# Minibinder variants against a DUF2384 domain-containing protein

The target was a DUF2384 domain-containing protein from Alphaproteobacteria.

Target sequence: MANLKPAPNPDPAPEAAEIAAGFRAVFRLFELWKLDVEQQRVLLGRPSRSTFYNWRGGKIGAVPFDVVRRLSWLLGIHKALQIIFTDPSQADGWVHRANDAFGGRSALDHMLAGDVADLAAVRARLDAVRGGWS

Starting binder sequence: PSDEGKTELERIEEEMAGFAVYVQRLLARFVVAESDTREQLERNAQAYIEAFKGEIPGFNEEQFLEFVEEAAQ

Predicted structure:
Amino acid sequence: MANLKPAPNPDPAPEAAEIAAGFRAVFRLFELWKLDVEQQRVLLGRPSRSTFYNWRGGKIGAVPFDVVRRLSWLLGIHKALQIIFTDPSQADGWVHRANDAFGGRSALDHMLAGDVADLAAVRARLDAVRGGWS
Amino acid sequence: PSDEGKTELERIEEEMAGFAVYVQRLLARFVVAESDTREQLERNAQAYIEAFKGEIPGFNEEQFLEFVEEAAQ
């Protein structure tokens, strides 16, 4: 067999704890950003309401890789903001502020277009701010 | 739990570390599944590092390579 597939859905106890940690971190971030439920669902790839509340309650089954990537991008945005801003309230508020990089809309409005690429674009903007002499 | 005296920021950072381990283990299994030889394993692991190191907060190349070796056993 030249090409064995990864196990699609085994959920050993350590991996269950680790993916649950990702959801807990992102839900705490959503509270810091003061998002409502529909905004949260959009950023997570529009799961059904029942799936969303299961995730929020720690009842996590198989997770599509698209959602794993969304968690990664959102946490990466948070990490970049913590590096840029000494004041946590400015870091947490940044996603709501009007931003010339997004045509005068906020980064949050940009991310609410709903694709993973929209999250990546916000992260790329923050990386340009962090890494540049600009 | 152990949230006494911690800020929300500290809780997020701790949870991020656990999540980074999850993603690195998952990617390591993909590398193994896509590799038939040691040479392919090493090339695919490096390709995955280049593709994902900027995407995943807390990505650690040494730890990822350890997970690739573990998954290949």

All structures and binding outcomes here were predicted by computation, and none was measured experimentally.

1. The binder swap Glu15Arg, in helix 1, ranked far lower than the starting design, which served as the first reference. The glutamate had rested against target Ala21, Arg24 and Ala25 and formed a salt bridge with Arg24. With arginine there, the binder could not be placed reliably on the target. The charge reversal probably turned an attraction to target Arg24 into a repulsion.

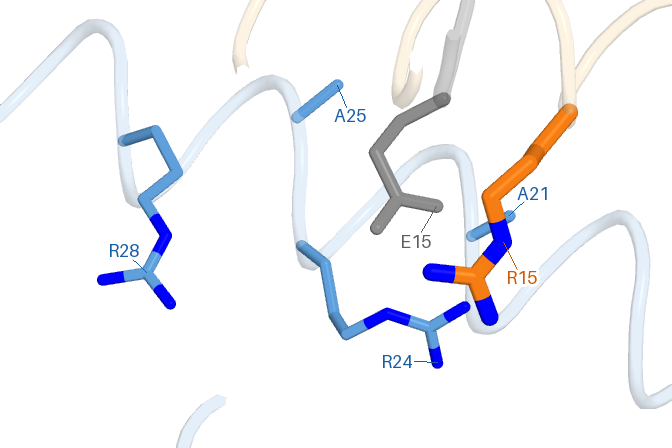
Binder swap Glu15Arg, with the old side chain in gray, the new one in orange and target Ala21, Arg24, Ala25 and Arg28 in blue. These views use one predicted model apiece and draw its polar contacts as dashes; the discussion ignores those that don't recur across predictions.

2. Glu13Asp and Phe19Tyr, made together in helix 1, came out behind in the prediction. Binder position 13 only grazed the target with either acid. Binder Phe19 had nestled among target Ile19, Gly22, Val68, Leu71, Ser72 and Leu75. Tyrosine kept much of this packing and hydrogen bonded to the Val68 backbone, but no longer packed against Val68 or Ser72, and binder Tyr22 also lost Val68. Fitting a hydroxyl into this mostly nonpolar site may have shifted the ring, although the effects of the two swaps were not separated.

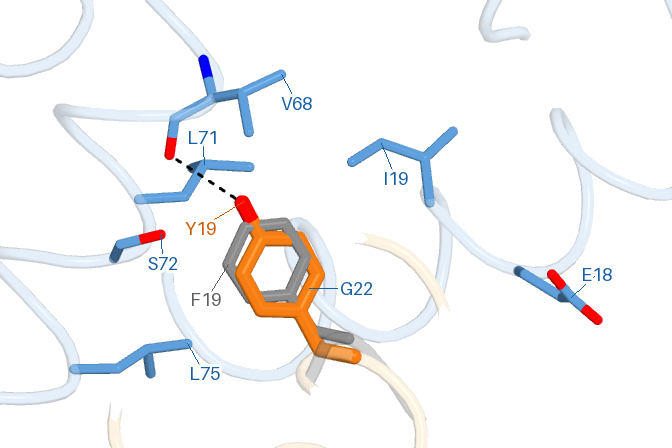
Binder swap Phe19Tyr among target Ile19, Gly22, Val68, Leu71, Ser72 and Leu75.

3. With Ile12Tyr in helix 1, the modelled interface deteriorated sharply. The isoleucine had lain against target Arg28 and His78, whereas the tyrosine design had no dependable binding position. A long, rigid aromatic side chain was perhaps too large for the space.

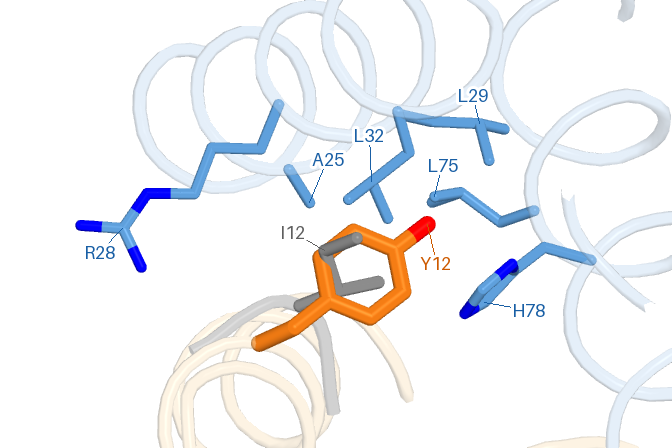
Binder swap Ile12Tyr near target Ala25, Arg28, Leu29, Leu32, Leu75 and His78.

4. Ile12Glu, at the same position, also ranked far below the reference. Although target Arg28 offered a possible partner for an acid, no well-defined complex emerged. The likely cost was the loss of isoleucine's nonpolar packing against target Arg28 and His78, together with the partial burial of a charge.

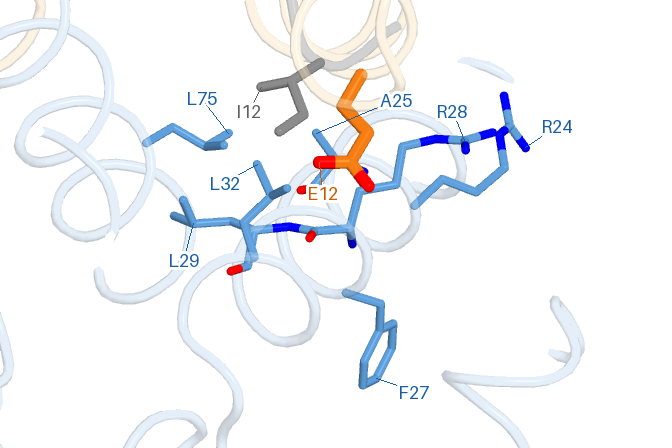
Binder swap Ile12Glu, overlaid on the reference pose, with target Arg24, Ala25, Arg28, Leu29, Leu32 and Leu75.

5. Pro57Asp, in a binder loop, left the ranking about where it was. Proline had touched target Ser72, Leu75 and Gly76, while aspartate leaned on target Lys79 and formed a salt bridge with Arg123. Elsewhere, binder Glu15 lost its packing against target Arg24 and Ala25. The new charge pair may have roughly offset the lost packing, and the swap was not kept.

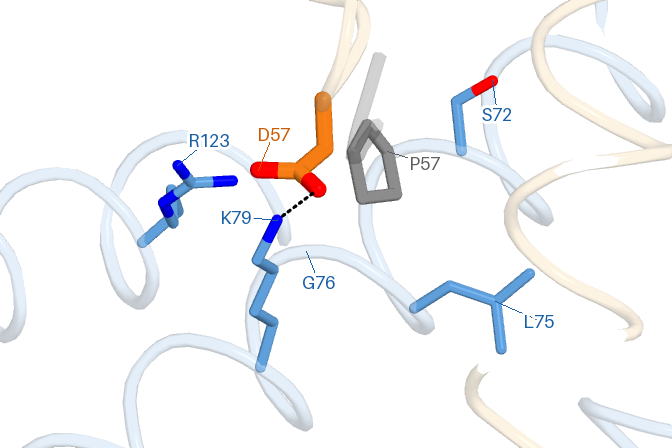
Binder swap Pro57Asp with target Ser72, Leu75, Gly76, Lys79 and Arg123.

6. The design combining Ala33Leu in helix 1 with Phe52Asp in helix 2 came out far behind in the prediction. In the reference, binder Ala33 met target Pro6 and binder Phe52 met target Phe65, but after the swaps the binder's placement was uncertain. Binder Leu26, Leu27 and Phe30 also gathered around Phe65, so an acid in this hydrophobic cluster was a plausible cause. A contribution from the larger residue at position 33 could not be excluded.

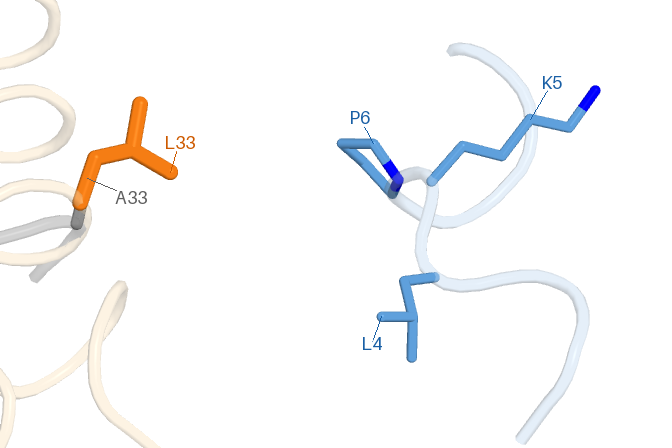
Binder swap Ala33Leu beside target Leu4, Lys5 and Pro6.

7. Glu55Phe, in helix 2, was expected neither to help nor to hurt. It gave up a salt bridge with target Arg69, kept the packing against target Trp73 and added a backbone hydrogen bond with target Arg123. Binder Glu13 gained a salt bridge with target Lys79, while binder Met16 lost contact with that lysine and binder Pro57 with target Ser72. These gains and losses apparently balanced, and the reference stood.

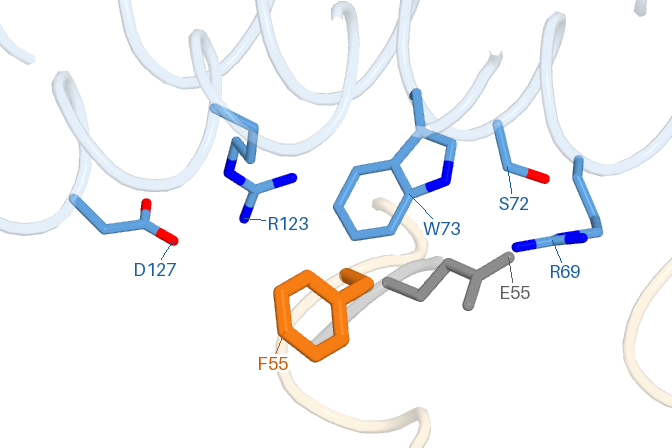
Binder swap Glu55Phe with target Arg69, Ser72, Trp73, Arg123 and Asp127.

8. Glu34Thr, in helix 1, ranked about level with the reference and was not adopted. Neither side chain made lasting contact with the target, which probably explained the tolerance. Packing between binder Tyr22 and target Val68, and between binder Pro57 and target Gly76, dropped away without evident cost.

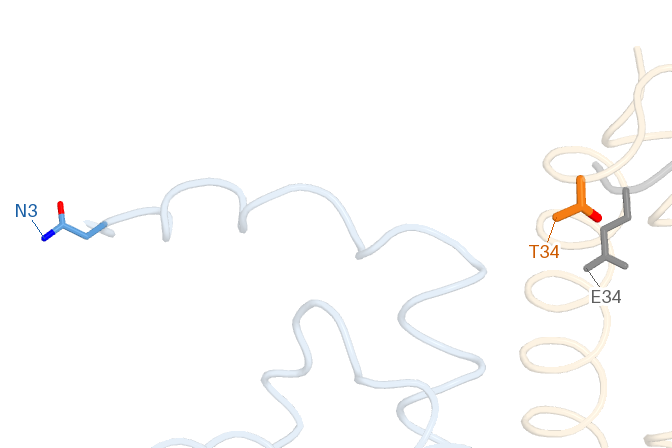
Binder swap Glu34Thr with target Asn3.

9. Pairing Arg29Glu with Ala33Val, both in helix 1, made little difference to the prediction. Binder Arg29 had formed a salt bridge with target Glu15, and binder Ala33 had touched target Pro6. Neither replacement engaged the target consistently, and binder Pro57 lost target Ser72. The contacts at this end of the helix therefore seemed dispensable, although the swaps were not carried forward.

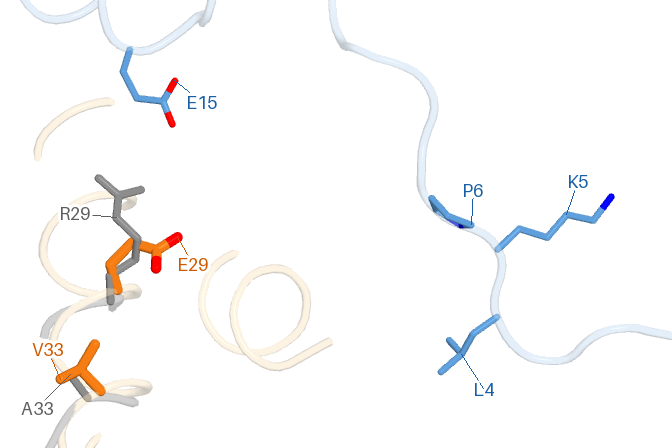
Binder swaps Arg29Glu and Ala33Val with target Leu4, Lys5, Pro6 and Glu15.

10. Phe19Asn, in helix 1, was expected to hurt binding severely. The phenyl ring had reached between target Ile19 and Gly22 on one side and target Val68, Leu71, Ser72 and Leu75 on the other. With asparagine, the prediction gave no trustworthy arrangement of the two proteins. A small polar amide presumably could neither fill that space nor match its hydrophobic lining.

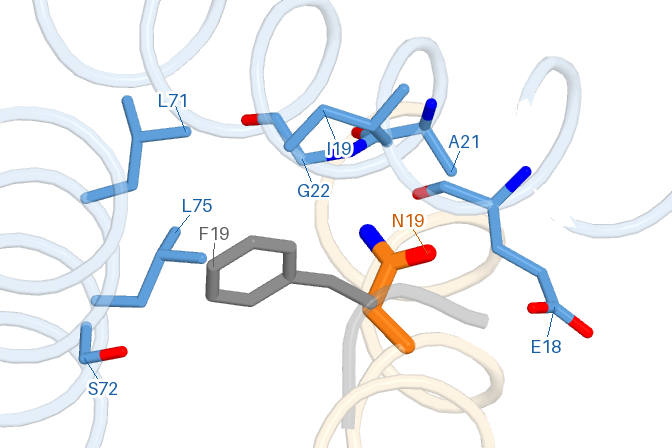
Binder swap Phe19Asn, overlaid on the reference pose, with target Ile19, Gly22, Leu71, Ser72 and Leu75.

11. The Ile12Asn design ranked lower than the reference. Asparagine made a hydrogen bond to target His78 in place of isoleucine's packing against Arg28 and His78, apparently a poor trade. The drop was smaller than with tyrosine or glutamate, perhaps because a compact, neutral side chain was easier to accommodate than a bulky or charged one.

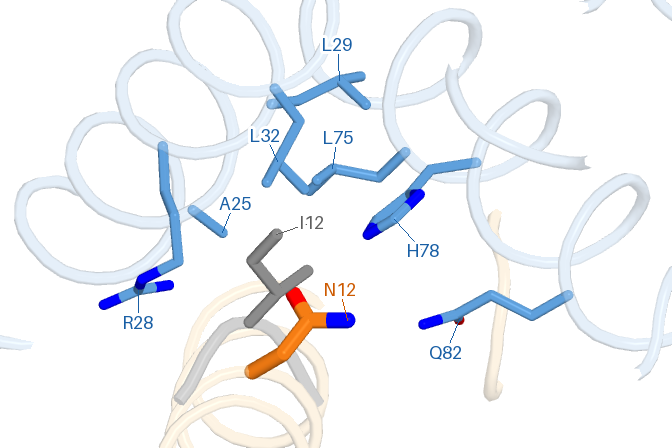
Binder swap Ile12Asn near target Arg28, Leu29, Leu32, Leu75, His78 and Gln82.

12. With Val21Leu in helix 1, the modelled interface improved greatly, and this design became the reference. Both side chains lay against target Glu18, and the contact gained was elsewhere, in packing between binder Glu15 and target Arg28. Leucine reaches farther and favors a helix more than the beta-branched valine does, so it may have improved the fit or steadied helix 1. The contacts alone did not explain a gain this large.

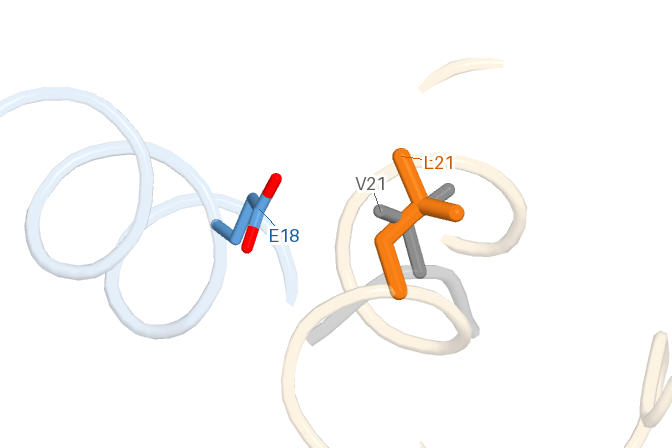
Binder swap Val21Leu beside target Glu18.

13. Glu15Asp in helix 1 and Gly54Lys in helix 2 together came out ahead in the prediction, and both joined Leu21 in the reference. Like the glutamate in the preceding reference, aspartate formed salt bridges with target Arg24 and Arg28. It gave up packing against Arg28 and a hydrogen bond to the backbone of target Ala25. Binder position 54 only brushed target Arg123 before and after. The shorter acid may have held its charge pairs with less flexibility, or replacing glycine may have stabilized helix 2, but neither swap was tested alone.

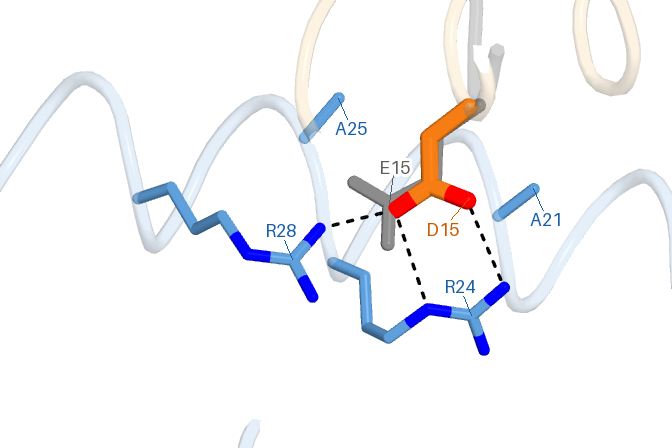
Binder swap Glu15Asp with target Ala21, Arg24, Ala25 and Arg28.

14. Leu41Met, in helix 2, ranked about the same as the new reference and was not retained. Neither residue had a persistent target contact, so exchanging one hydrophobic side chain for another probably left the binding surface much as it was.

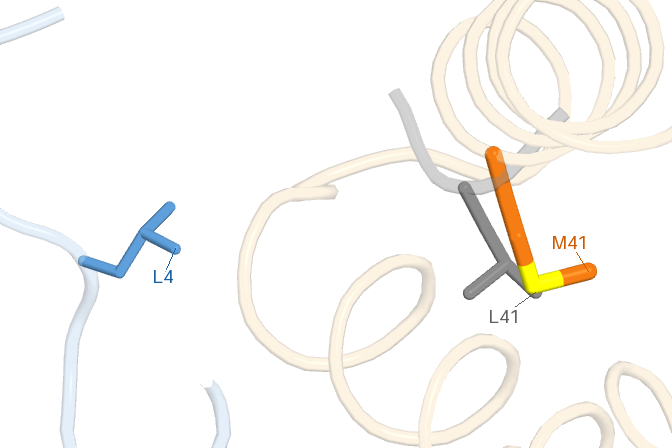
Binder swap Leu41Met with target Leu4.

15. The loop swap Ser35Tyr came out neither ahead nor behind in the prediction. Serine had not engaged the target, and the much larger tyrosine found no partner there either. The reference was unchanged.

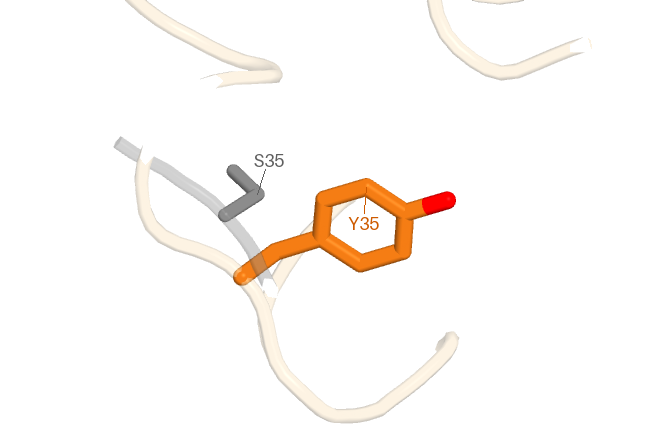
Binder swap Ser35Tyr, with no target residue near enough to be drawn.

16. Leu41Phe, in helix 2, had no appreciable effect on the ranking and was set aside. Like leucine and methionine, the aromatic ring established no regular contact with the target. This binder position seemed to accept hydrophobic residues of several shapes.

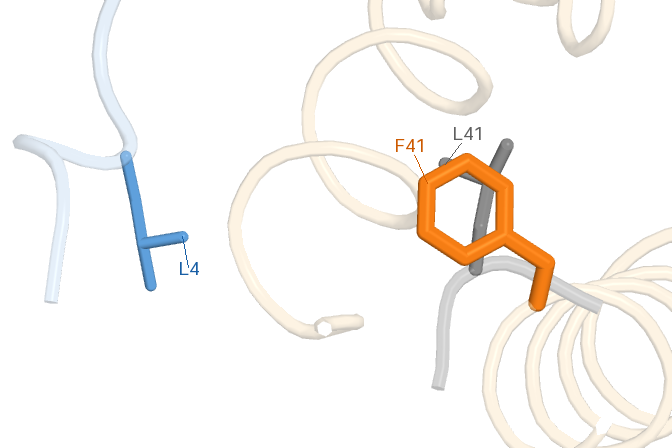
Binder swap Leu41Phe with target Leu4.

17. Phe19Ile, in helix 1, ranked far lower than the reference. The swap removed the ring that had packed among target Ile19, Gly22, Val68, Leu71, Ser72 and Leu75, and the binder no longer had a credible position in the complex. Hydrophobicity alone was evidently insufficient. Taken with the tyrosine and asparagine designs, this suggested that the site suited a large, flat ring without a polar group.

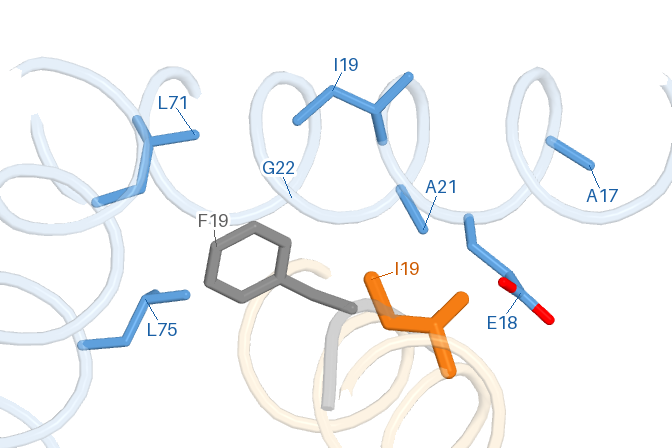
Binder swap Phe19Ile, overlaid on the reference pose, with target Ile19, Ala21, Gly22, Leu71 and Leu75.

18. Gly18Leu, in helix 1, was expected to help binding and was taken into the reference. Glycine had made only glancing contact with target Glu18, whereas leucine settled against target Ala21. The added side chain probably covered nonpolar surface that glycine could not reach, and it may also have stiffened the helix next to binder Phe19.

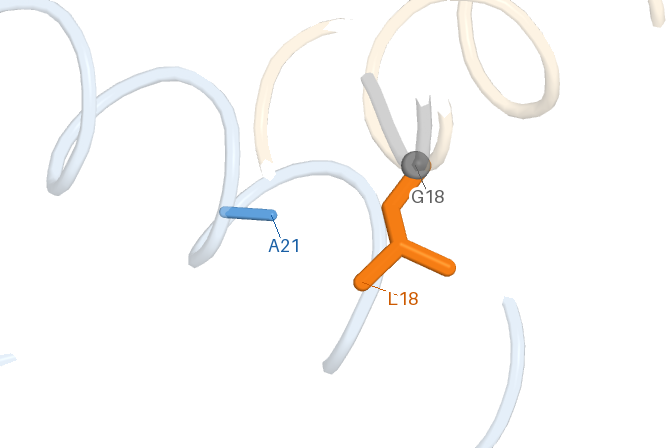
Binder swap Gly18Leu beside target Ala21.

19. Leu21Ile ranked roughly even with the reference, so leucine stayed. Isoleucine preserved the packing against target Glu18, although binder Tyr22 lost a backbone hydrogen bond with that residue. Because isoleucine is beta-branched like valine, the result suggested that side-chain size explained leucine's earlier advantage better than helix preference did.

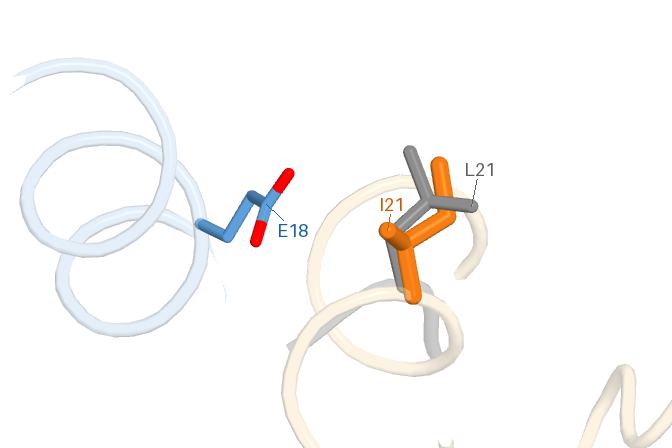
Binder swap Leu21Ile beside target Glu18.

The best design overall was design 18, which carried Glu15Asp, Gly18Leu, Val21Leu and Gly54Lys. It ranked far higher than the start, and its interface was predicted with confidence.

Final binder sequence: PSDEGKTELERIEEDMALFALYVQRLLARFVVAESDTREQLERNAQAYIEAFKKEIPGFNEEQFLEFVEEAAQ

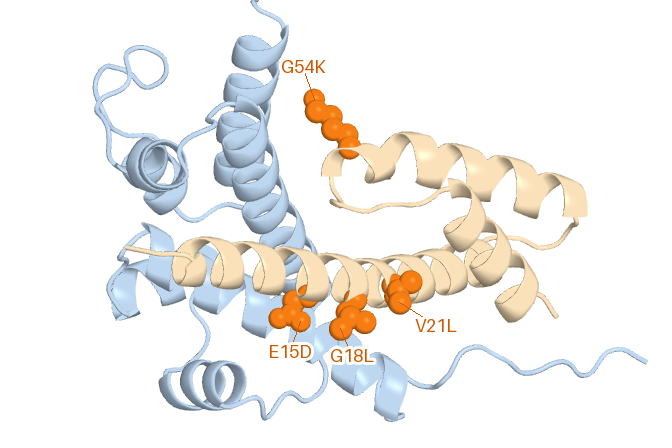
The whole final complex, with the target in pale blue, the binder in pale orange and the side chains that differ from the start as orange spheres.

The predictions favored a binder whose first helix carried most of the interface, with phenylalanine at position 19 seated among target Ile19, Gly22, Val68, Leu71, Ser72 and Leu75. They preferred a compact hydrophobe, isoleucine, at binder position 12 against target Arg28 and His78, and an acid at position 15 facing target Arg24. Leucine was favored at binder position 18 over target Ala21, and leucine or isoleucine at position 21 against target Glu18. Binder Leu26, Leu27, Phe30 and Phe52 formed a hydrophobic cluster around target Phe65 that appeared worth preserving, although only a paired swap tested it. Binder positions 29, 34, 35, 41, 55 and 57 tolerated the swaps tried but gained nothing from them.

The predictions disfavored arginine at binder position 15, bulky, acidic or polar residues at position 12, and loss of the aromatic ring at position 19. Tyrosine at position 19 and aspartate at position 52 also looked best avoided, with less certainty because each came with a second swap.